Mutating a nanobody against a DUF4262 domain-containing protein

The nanobody covers a largely nonpolar helical face and the neighboring loops of its target, a DUF4262 domain-containing protein from Actinomycetota. All structures here are modeled, and every binding outcome is a prediction from those models rather than a measurement.

Target sequence: MSELQYEPMEHMEKLQWMLDTNGWGIEPVKPITGDSPRAGYSYTFGLKSLIGYPDLAIFGLAPAAARGLLDLIITHLRSGGELPVGQPFNGLLDNDLVSVLVDVALPRHAALFPTLPLIYKNDEWQVRQFIWPDRSGALPWDDTWPEELRFAQPILNSF

Starting nanobody sequence: QVQLVESGGGSVQPGESLRLSCQASGRSFRFPLLAWYRQAPGKQRELVARIFRLGSEEYGDSAWGRFTISRDNTRNTVYLQMTSLNVEDTAVYYCNGIGFSILGGGELHEYWGRGTQVTVSS

This is the structural model for those sequences.
């Protein structure tokens, strides 16, 4: 009971309502503590069907912040915009800070996105991770990446 | 503190053109998304056009084919070029800017200008 905040049918009805209403939605996932800890994250569902784009995932931001950022990205994508993958780009964050999109290494990390097979009813979906910098512009693979942020943003583009 | 200041509004006759400008005060004008909205009397505010710093543009139904949004990052300015104006374009036009700060765990910021009146009448 405490690990599941919704009954499965209620949750599926909410997901379907988001798809019917907006064509896509966001699944917030709480962090896990204990022996096998994992940072919290948010991911989209429905982008494949709506615009033919991989769904997006963001680690280490609270759900409200992640939603705001995903809304910006998706507005750009729905307007026919493109984004580079694997290369830093600016124009999305304040102060010309750079961001990176990477393809998530599937099937290794597929268990992180359980809503996607439920919605698409197959295993042909893909996910891209949006990678944010620290306040100085450092990215998680930089030597200057703050140690206190290392847990918050795992990088999922490798096995 | 960020302020958006619109200019270029006024009264014109049907068929004429106007160019609206919106300038962000201060040095930081690096909004990922800049937009023009409008509100006619008795109607809800509606999107006219928006432009991403990333390059994509979107136009509302009422603006398609007649209006062009552009931005000049050197001048910290977003423009709306309006042509073939008609009476239905009479409204207050608002500049809108949206940014995202990664500081403090991330936060979306939204700013609105005070608006500039456009009146189209014969």
């Amino acid at each position: 009971m405490s690990e599941l905040q919704y009954e499965p049918m209620e949750h599926m009805e909410k997901l379907q309502w988001m798809l019917d209403t907006n064509g896509w939605g966001i699944e917030p996932v709480k962090p896990i503590t204990g022996d096998s800890p994992r940072a919290g994250y948010s991911y989209t569902f429905g982008l494949k069907s709506l615009i033919g784009y991989p769904d997006l995932a963001i680690f280490g931001l609270a759900p409200a912040a992640a939603r705001g950022l995903l809304d910006l990205i998706i507005t750009h994508l729905r307007s026919g915009g493109e984004l580079p993958v694997g290369q830093p780009f600016n124009g999305l964050l304040d102060n010309d800070l750079v961001s990176v999109l990477v393809d998530v290494a599937l099937p290794r990390h597929a268990a992180l996105f359980p809503t996607l097979p439920l919605i698409y009813k197959n295993d042909e979906w893909q996910v891209r991770q949006f990678i944010w910098p620290d306040r100085s512009g450092a990215l998680p693979w930089d030597d200057t990446w703050p140690e206190e942020l290392r847990f918050a943003q795992p990088i999922l583009n490798s096995f | 503190q960020v302020q958006l200041v619109e200019s270029g509004g006024g009264s014109v006759q049907p068929g004429e053109s106007l160019r609206l400008s919106c300038q962000a005060s201060g040095r930081s004008f690096r909004f990922p998304l800049l937009a023009w909205y409008r509100q006619a009397p008795g109607k809800q505010r509606e999107l006219v056009a928006r432009i991403f710093r990333l390059g994509s543009e979107e136009y509302g139904d009422s603006a398609w084919g007649r209006f062009t949004i552009s931005r000049d990052n050197t001048r910290n300015t977003v423009y709306l070029q309006m042509t073939s104006l008609n009476v239905e374009d009479t409204a207050v036009y608002y500049c809108n800017g949206i940014g995202f700060s990664i500081l403090g765990g991330g936060e979306l910021h939204e700013y609105w200008g005070r608006g500039t009146q456009v009146t189209v009448s014969s």

Numbering is sequential along each chain, not by an antibody scheme. In CDR1, binder Arg30 forms a salt bridge with target Asp96. In CDR2, Phe52 lies across target Leu72, Thr75 and His76, with Leu54 nestled alongside. In CDR3, Phe100 and Ile102 meet further nonpolar surface. Each step is compared with the baseline, the best design so far.

The first step mutates binder Arg30 to Ser and Phe52 to Lys, and the calculation strongly disfavors it. The variant cannot be placed reliably, so its contacts are unknown. Serine cannot replace arginine's salt bridge to target Asp96, and lysine brings a charge to target Leu72 where a ring lay. Either could be responsible.

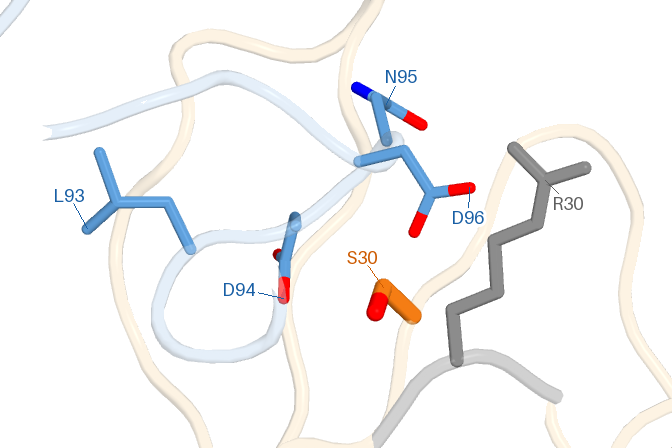
Arg30 to Ser, overlaid on the baseline pose near target Asp94 and Asp96, with the old side chain gray, the new one orange and target residues blue. Only one of the repeated predictions is pictured each time, with dashes for its possible hydrogen bonds; some don't hold up in repeat predictions, and the text doesn't count them.

Binder Phe52 to Asn with Phe100 to Val is predicted to be harmful. Asn52 only grazes target Leu72 and no longer lies against Thr75 and His76. Val100 keeps the backbone hydrogen bonds to target Asp94 and the packing on Leu69 and Leu93, but gives up Ala65 and Gly68. Both smaller side chains cover less of the helix, which probably outweighs the contacts gained nearby.

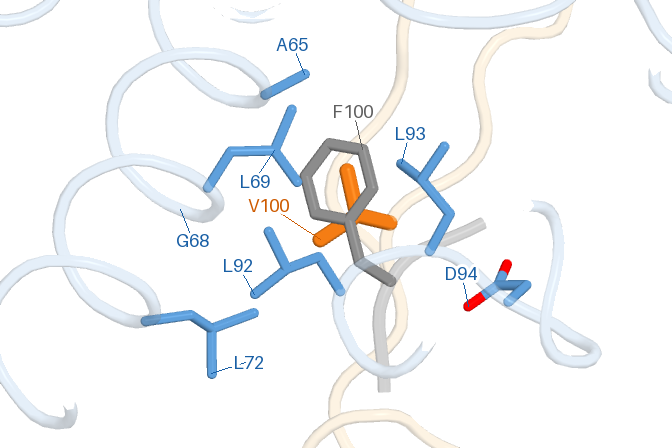
Phe100 to Val, with target Ala65, Gly68, Leu69, Leu93 and Asp94.

Mutating binder Ser101 to Thr and Gly105 to Tyr is strongly disfavored by the calculation. Position 101 loses its hydrogen bond involving the backbone with target Asp94, while Tyr105, like the glycine, only skims target Leu61, Ala62 and Ala65. Binder Phe100 trades target Gly68 for Leu61. The added bulk may strain CDR3, but these modest shifts do not explain so large a loss.

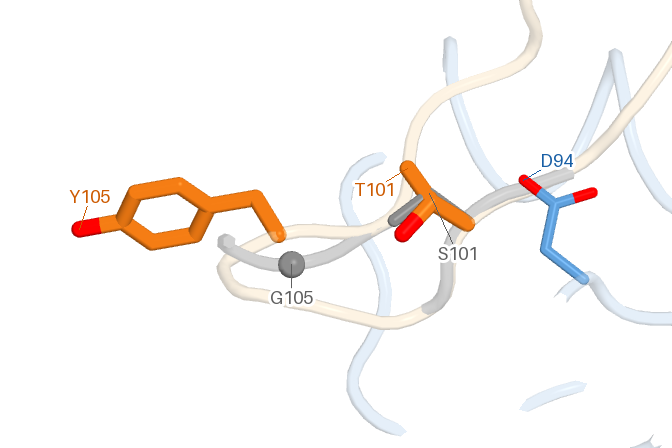
Gly105 to Tyr and Ser101 to Thr, with target Asp94.

Binder Arg30 to Asn and Leu103 to Phe together are predicted to be harmless, though no gain, so the baseline stays. Asn30 replaces the salt bridge to target Asp96 with a hydrogen bond. Phe103 still rests on target Arg135 and also reaches Leu97. A neutral polar partner may suffice for Asp96, unless the added packing masks a loss.

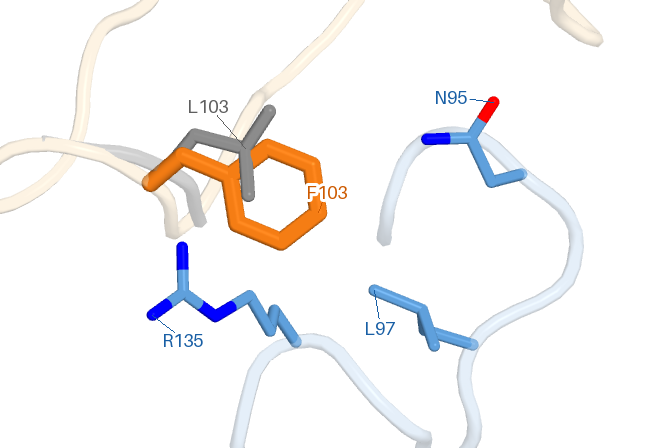
Leu103 to Phe, with target Leu97 and Arg135.

The calculation disfavors the next step, binder Phe52 to Leu and Leu54 to Ile. Leu52 touches the same target residues as the ring did. Ile54 keeps target His76, Gly91 and Leu92 but loses Leu83 and Phe89, and binder Leu108 slips off target Leu72. Isoleucine branches closer to the backbone than leucine and may fill this pocket less deeply. Shape seems to matter even when both mutations stay nonpolar.

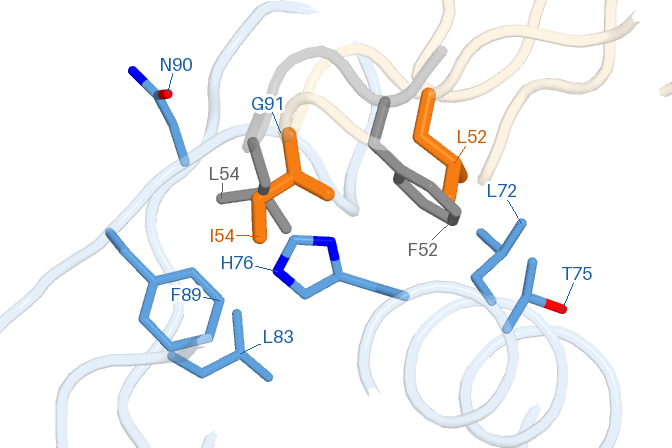
Leu54 to Ile and Phe52 to Leu, with target Leu72, His76, Leu83 and Phe89.

Binder Ser101 to Ala with Ile102 to Asp is predicted to be very harmful, and no dependable pose emerges. In the baseline, Ser101 bonds to target Asp94 and Ile102 sits against target Leu61 and Trp132. Burying a carboxylate against such nonpolar groups costs it its water, a plausible cause, although the alanine is not tested alone.

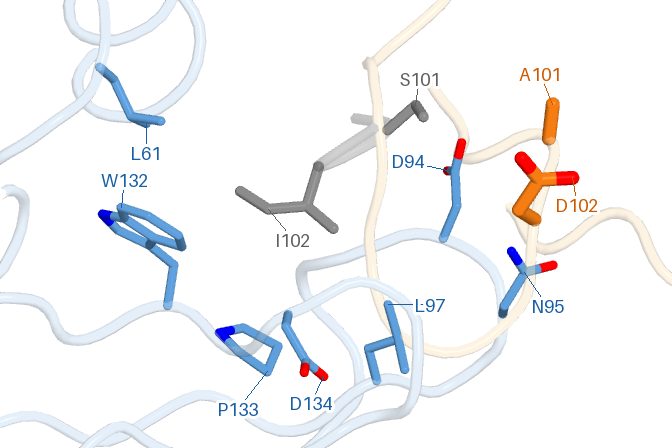
Ile102 to Asp and Ser101 to Ala, overlaid on the baseline pose near target Leu61, Asp94 and Trp132.

Changing binder Arg30 to Val and Leu54 to Phe is strongly disfavored, and the nanobody is modeled in a different pose. Val30 has no link to target Asp96, instead touching Leu93 and making a backbone hydrogen bond to Asp94. Phe54 lies on target Leu72, His76 and Leu92, away from Leu83 and Phe89. The ring may be too large for the pocket, or the lost polar contact may let the binder shift.

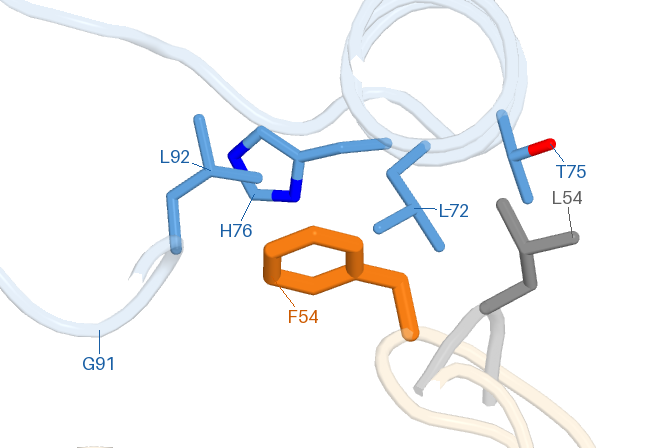
Leu54 to Phe, with the baseline binder overlaid on the variant's pose, near target Leu72, His76 and Leu92.

Binder Arg50 to Gln with Phe52 to Glu is predicted to be harmful. Gln50 hardly reaches target Thr75, on which arginine rested. Glu52 hydrogen-bonds to target His76, including its backbone, but leaves Leu72 and Thr75. The new bonds apparently do not repay the lost covering of the helix.

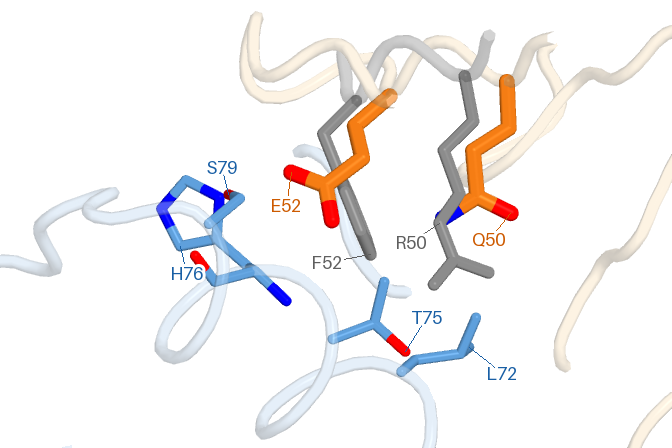
Phe52 to Glu and Arg50 to Gln, with target Leu72, Thr75 and His76.

Next, binder Ile102 and Leu103 both become Glu, which the calculation strongly disfavors. The model finds no trustworthy placement. The original side chains covered target Leu61, Trp132 and Arg135. Glutamate could in principle pair with Arg135, but stripping the nonpolar tip from CDR3 and adding negative charge near target Asp94 and Asp96 probably costs much more.

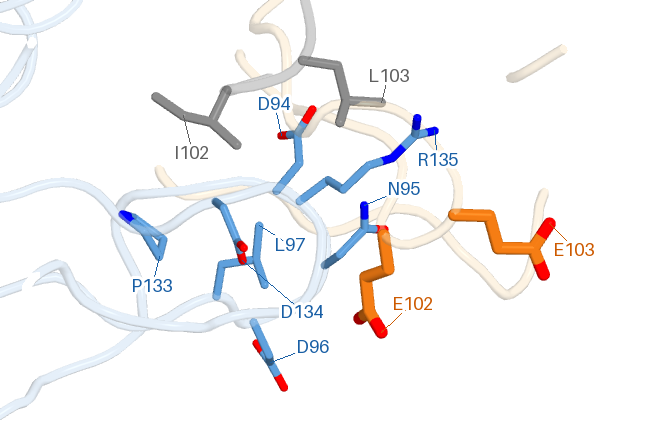
Ile102 to Glu and Leu103 to Glu, overlaid on the baseline pose near target Asp94, Asp96 and Arg135.

Binder Leu103 to Asn and Gly105 to Leu are disfavored as a pair. Asn103 only brushes target Arg135, while Leu105 gains no firm contact with target Leu61 or Ala65. Arginine offers a flat face and a carbon stem that leucine or phenylalanine can lie against, and asparagine may suit these less well. Losing glycine's flexibility could also contribute.

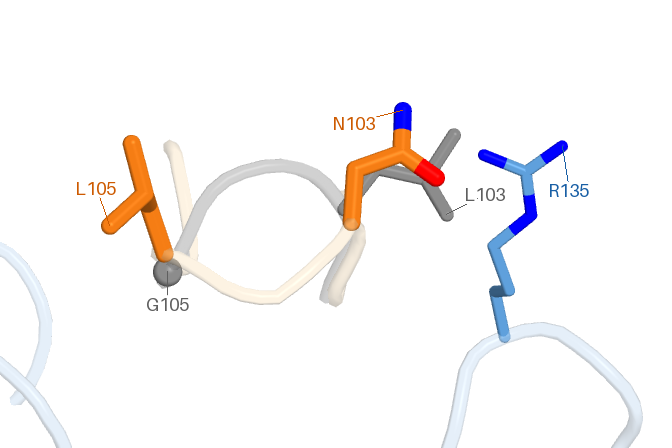
Gly105 to Leu and Leu103 to Asn, with target Arg135.

Mutating binder Phe52 and Ile98 both to Tyr is predicted to be very harmful, and the variant has no reliable pose. Both original residues press on target Leu72. Tyrosine adds only a hydroxyl at 52 but considerable bulk at 98, so crowding around that leucine is a reasonable guess.

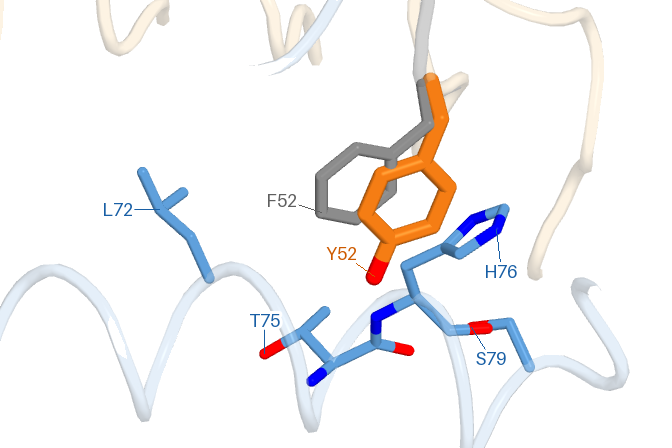
Phe52 to Tyr, overlaid on the baseline pose near target Leu72, Thr75 and His76.

Binder Pro32 to Ala with Glu57 to Ile is favored by the calculation, and this variant becomes the baseline. Ala32 rests on target Leu92 as proline did, and Ile57, like the glutamate, is only marginally in touch with target Ser79. The contacts do not explain the gain. Freeing the CDR1 backbone or removing negative charge near an acidic target could each play a part.

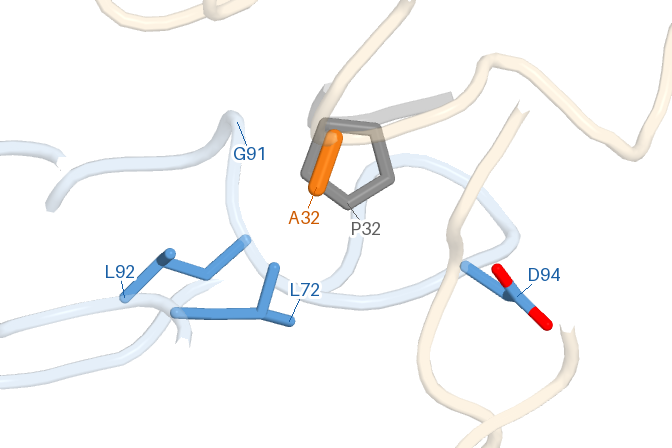
Pro32 to Ala, with target Leu72, Gly91 and Leu92.

On this baseline, binder Ser28 to Asn and Phe31 to Leu are predicted to be harmless but no improvement, and are not kept. Position 28 only skims target Asn95 before and after, and position 31 has no persistent contact. Binder Glu58 gains a hydrogen bond to target Ser79 without evident benefit. Both mutated sites probably lie too far toward the edge to matter much.

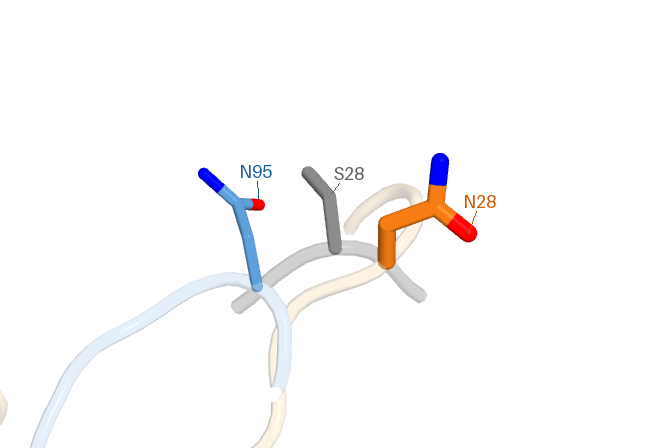
Ser28 to Asn, with target Asn95.

The calculation is indifferent to binder Arg53 to Lys with Gly106 to Pro, so the baseline stands. Lys53 preserves both the packing on target Gly91 and the salt bridge to Asp96, suggesting that either positive side chain serves. Pro106 settles against target Leu61, where glycine only grazed Ala65, with no net advantage.

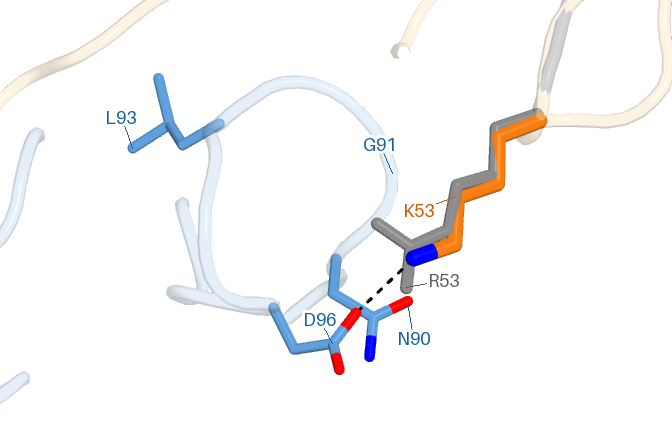
Arg53 to Lys, with target Gly91 and Asp96.

Binder Ser101 to Asp with Gly106 to Ser is predicted to be harmful. In this baseline Ser101 only lightly touches target Asp94, and Asp101 now places a negative charge close to it. Ser106 merely brushes target Leu61 and Ala65. Repulsion is the likeliest explanation, despite extra packing by binder Ile102 and Leu103.

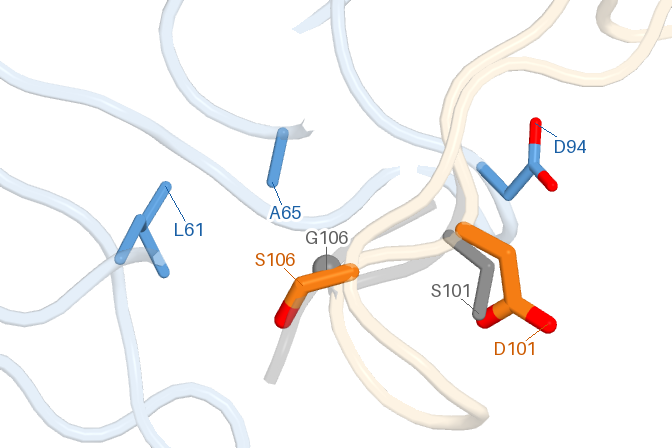
Ser101 to Asp and Gly106 to Ser, with target Leu61, Ala65 and Asp94.

Pairing binder Arg53 to Lys with Glu58 to Ser is predicted to be helpful, and both mutations are kept. Lys53 again retains target Gly91 and Asp96, while position 58 remains in faint contact with target Ser79, so the contacts offer no explanation. Because lysine brought no gain alongside Pro106, removing the glutamate is a tempting candidate, but neither mutation is isolated.

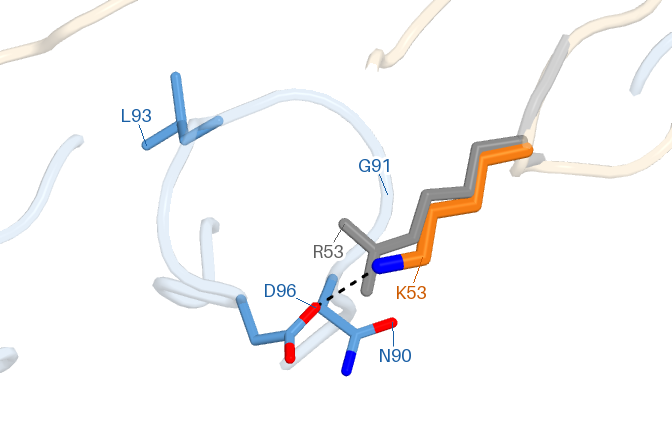
Arg53 to Lys, with target Asn90, Gly91, Leu93 and Asp96.

This variant is the best design overall, favored over the start and modeled with a confident interface. It carries Pro32 to Ala, Arg53 to Lys, Glu57 to Ile and Glu58 to Ser.

Final nanobody sequence: QVQLVESGGGSVQPGESLRLSCQASGRSFRFALLAWYRQAPGKQRELVARIFKLGSISYGDSAWGRFTISRDNTRNTVYLQMTSLNVEDTAVYYCNGIGFSILGGGELHEYWGRGTQVTVSS

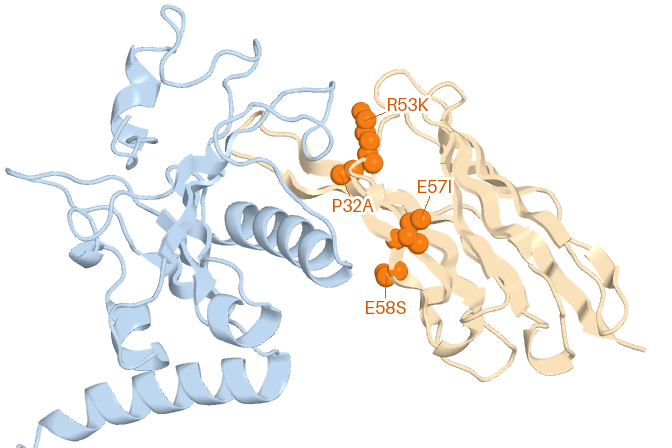
The whole final complex, with the target pale blue, the binder pale orange and side chains that differ from the start as orange spheres.

Against this target, the predictions favor a closely fitted nonpolar core. Binder Phe52, Leu33 and Ile98 cover target Leu72, Leu54 fits between target His76, Leu83 and Leu92, and Phe100 lies on target Leu69 and Leu93 while bonding through its backbone to Asp94. Every variant replacing Phe52 or Leu54 is disfavored, though each carries another mutation. The CDR3 tip does best with nonpolar residues: Ile102 against target Leu61 and Trp132, and leucine or phenylalanine at 103 against target Arg135.

Around that core, the predictions favor arginine or lysine at binder 53 and a hydrogen-bond donor such as arginine or asparagine at 30, both facing target Asp96, along with serine at 101 and glycine at 105. They argue against acidic residues at 101 to 103, charge at 52 and extra bulk at 54 or 98. Both favored steps preserve the core and remove a glutamate from the CDR2 rim, so uncharged residues at 57 and 58 are a reasonable, though unproven, preference.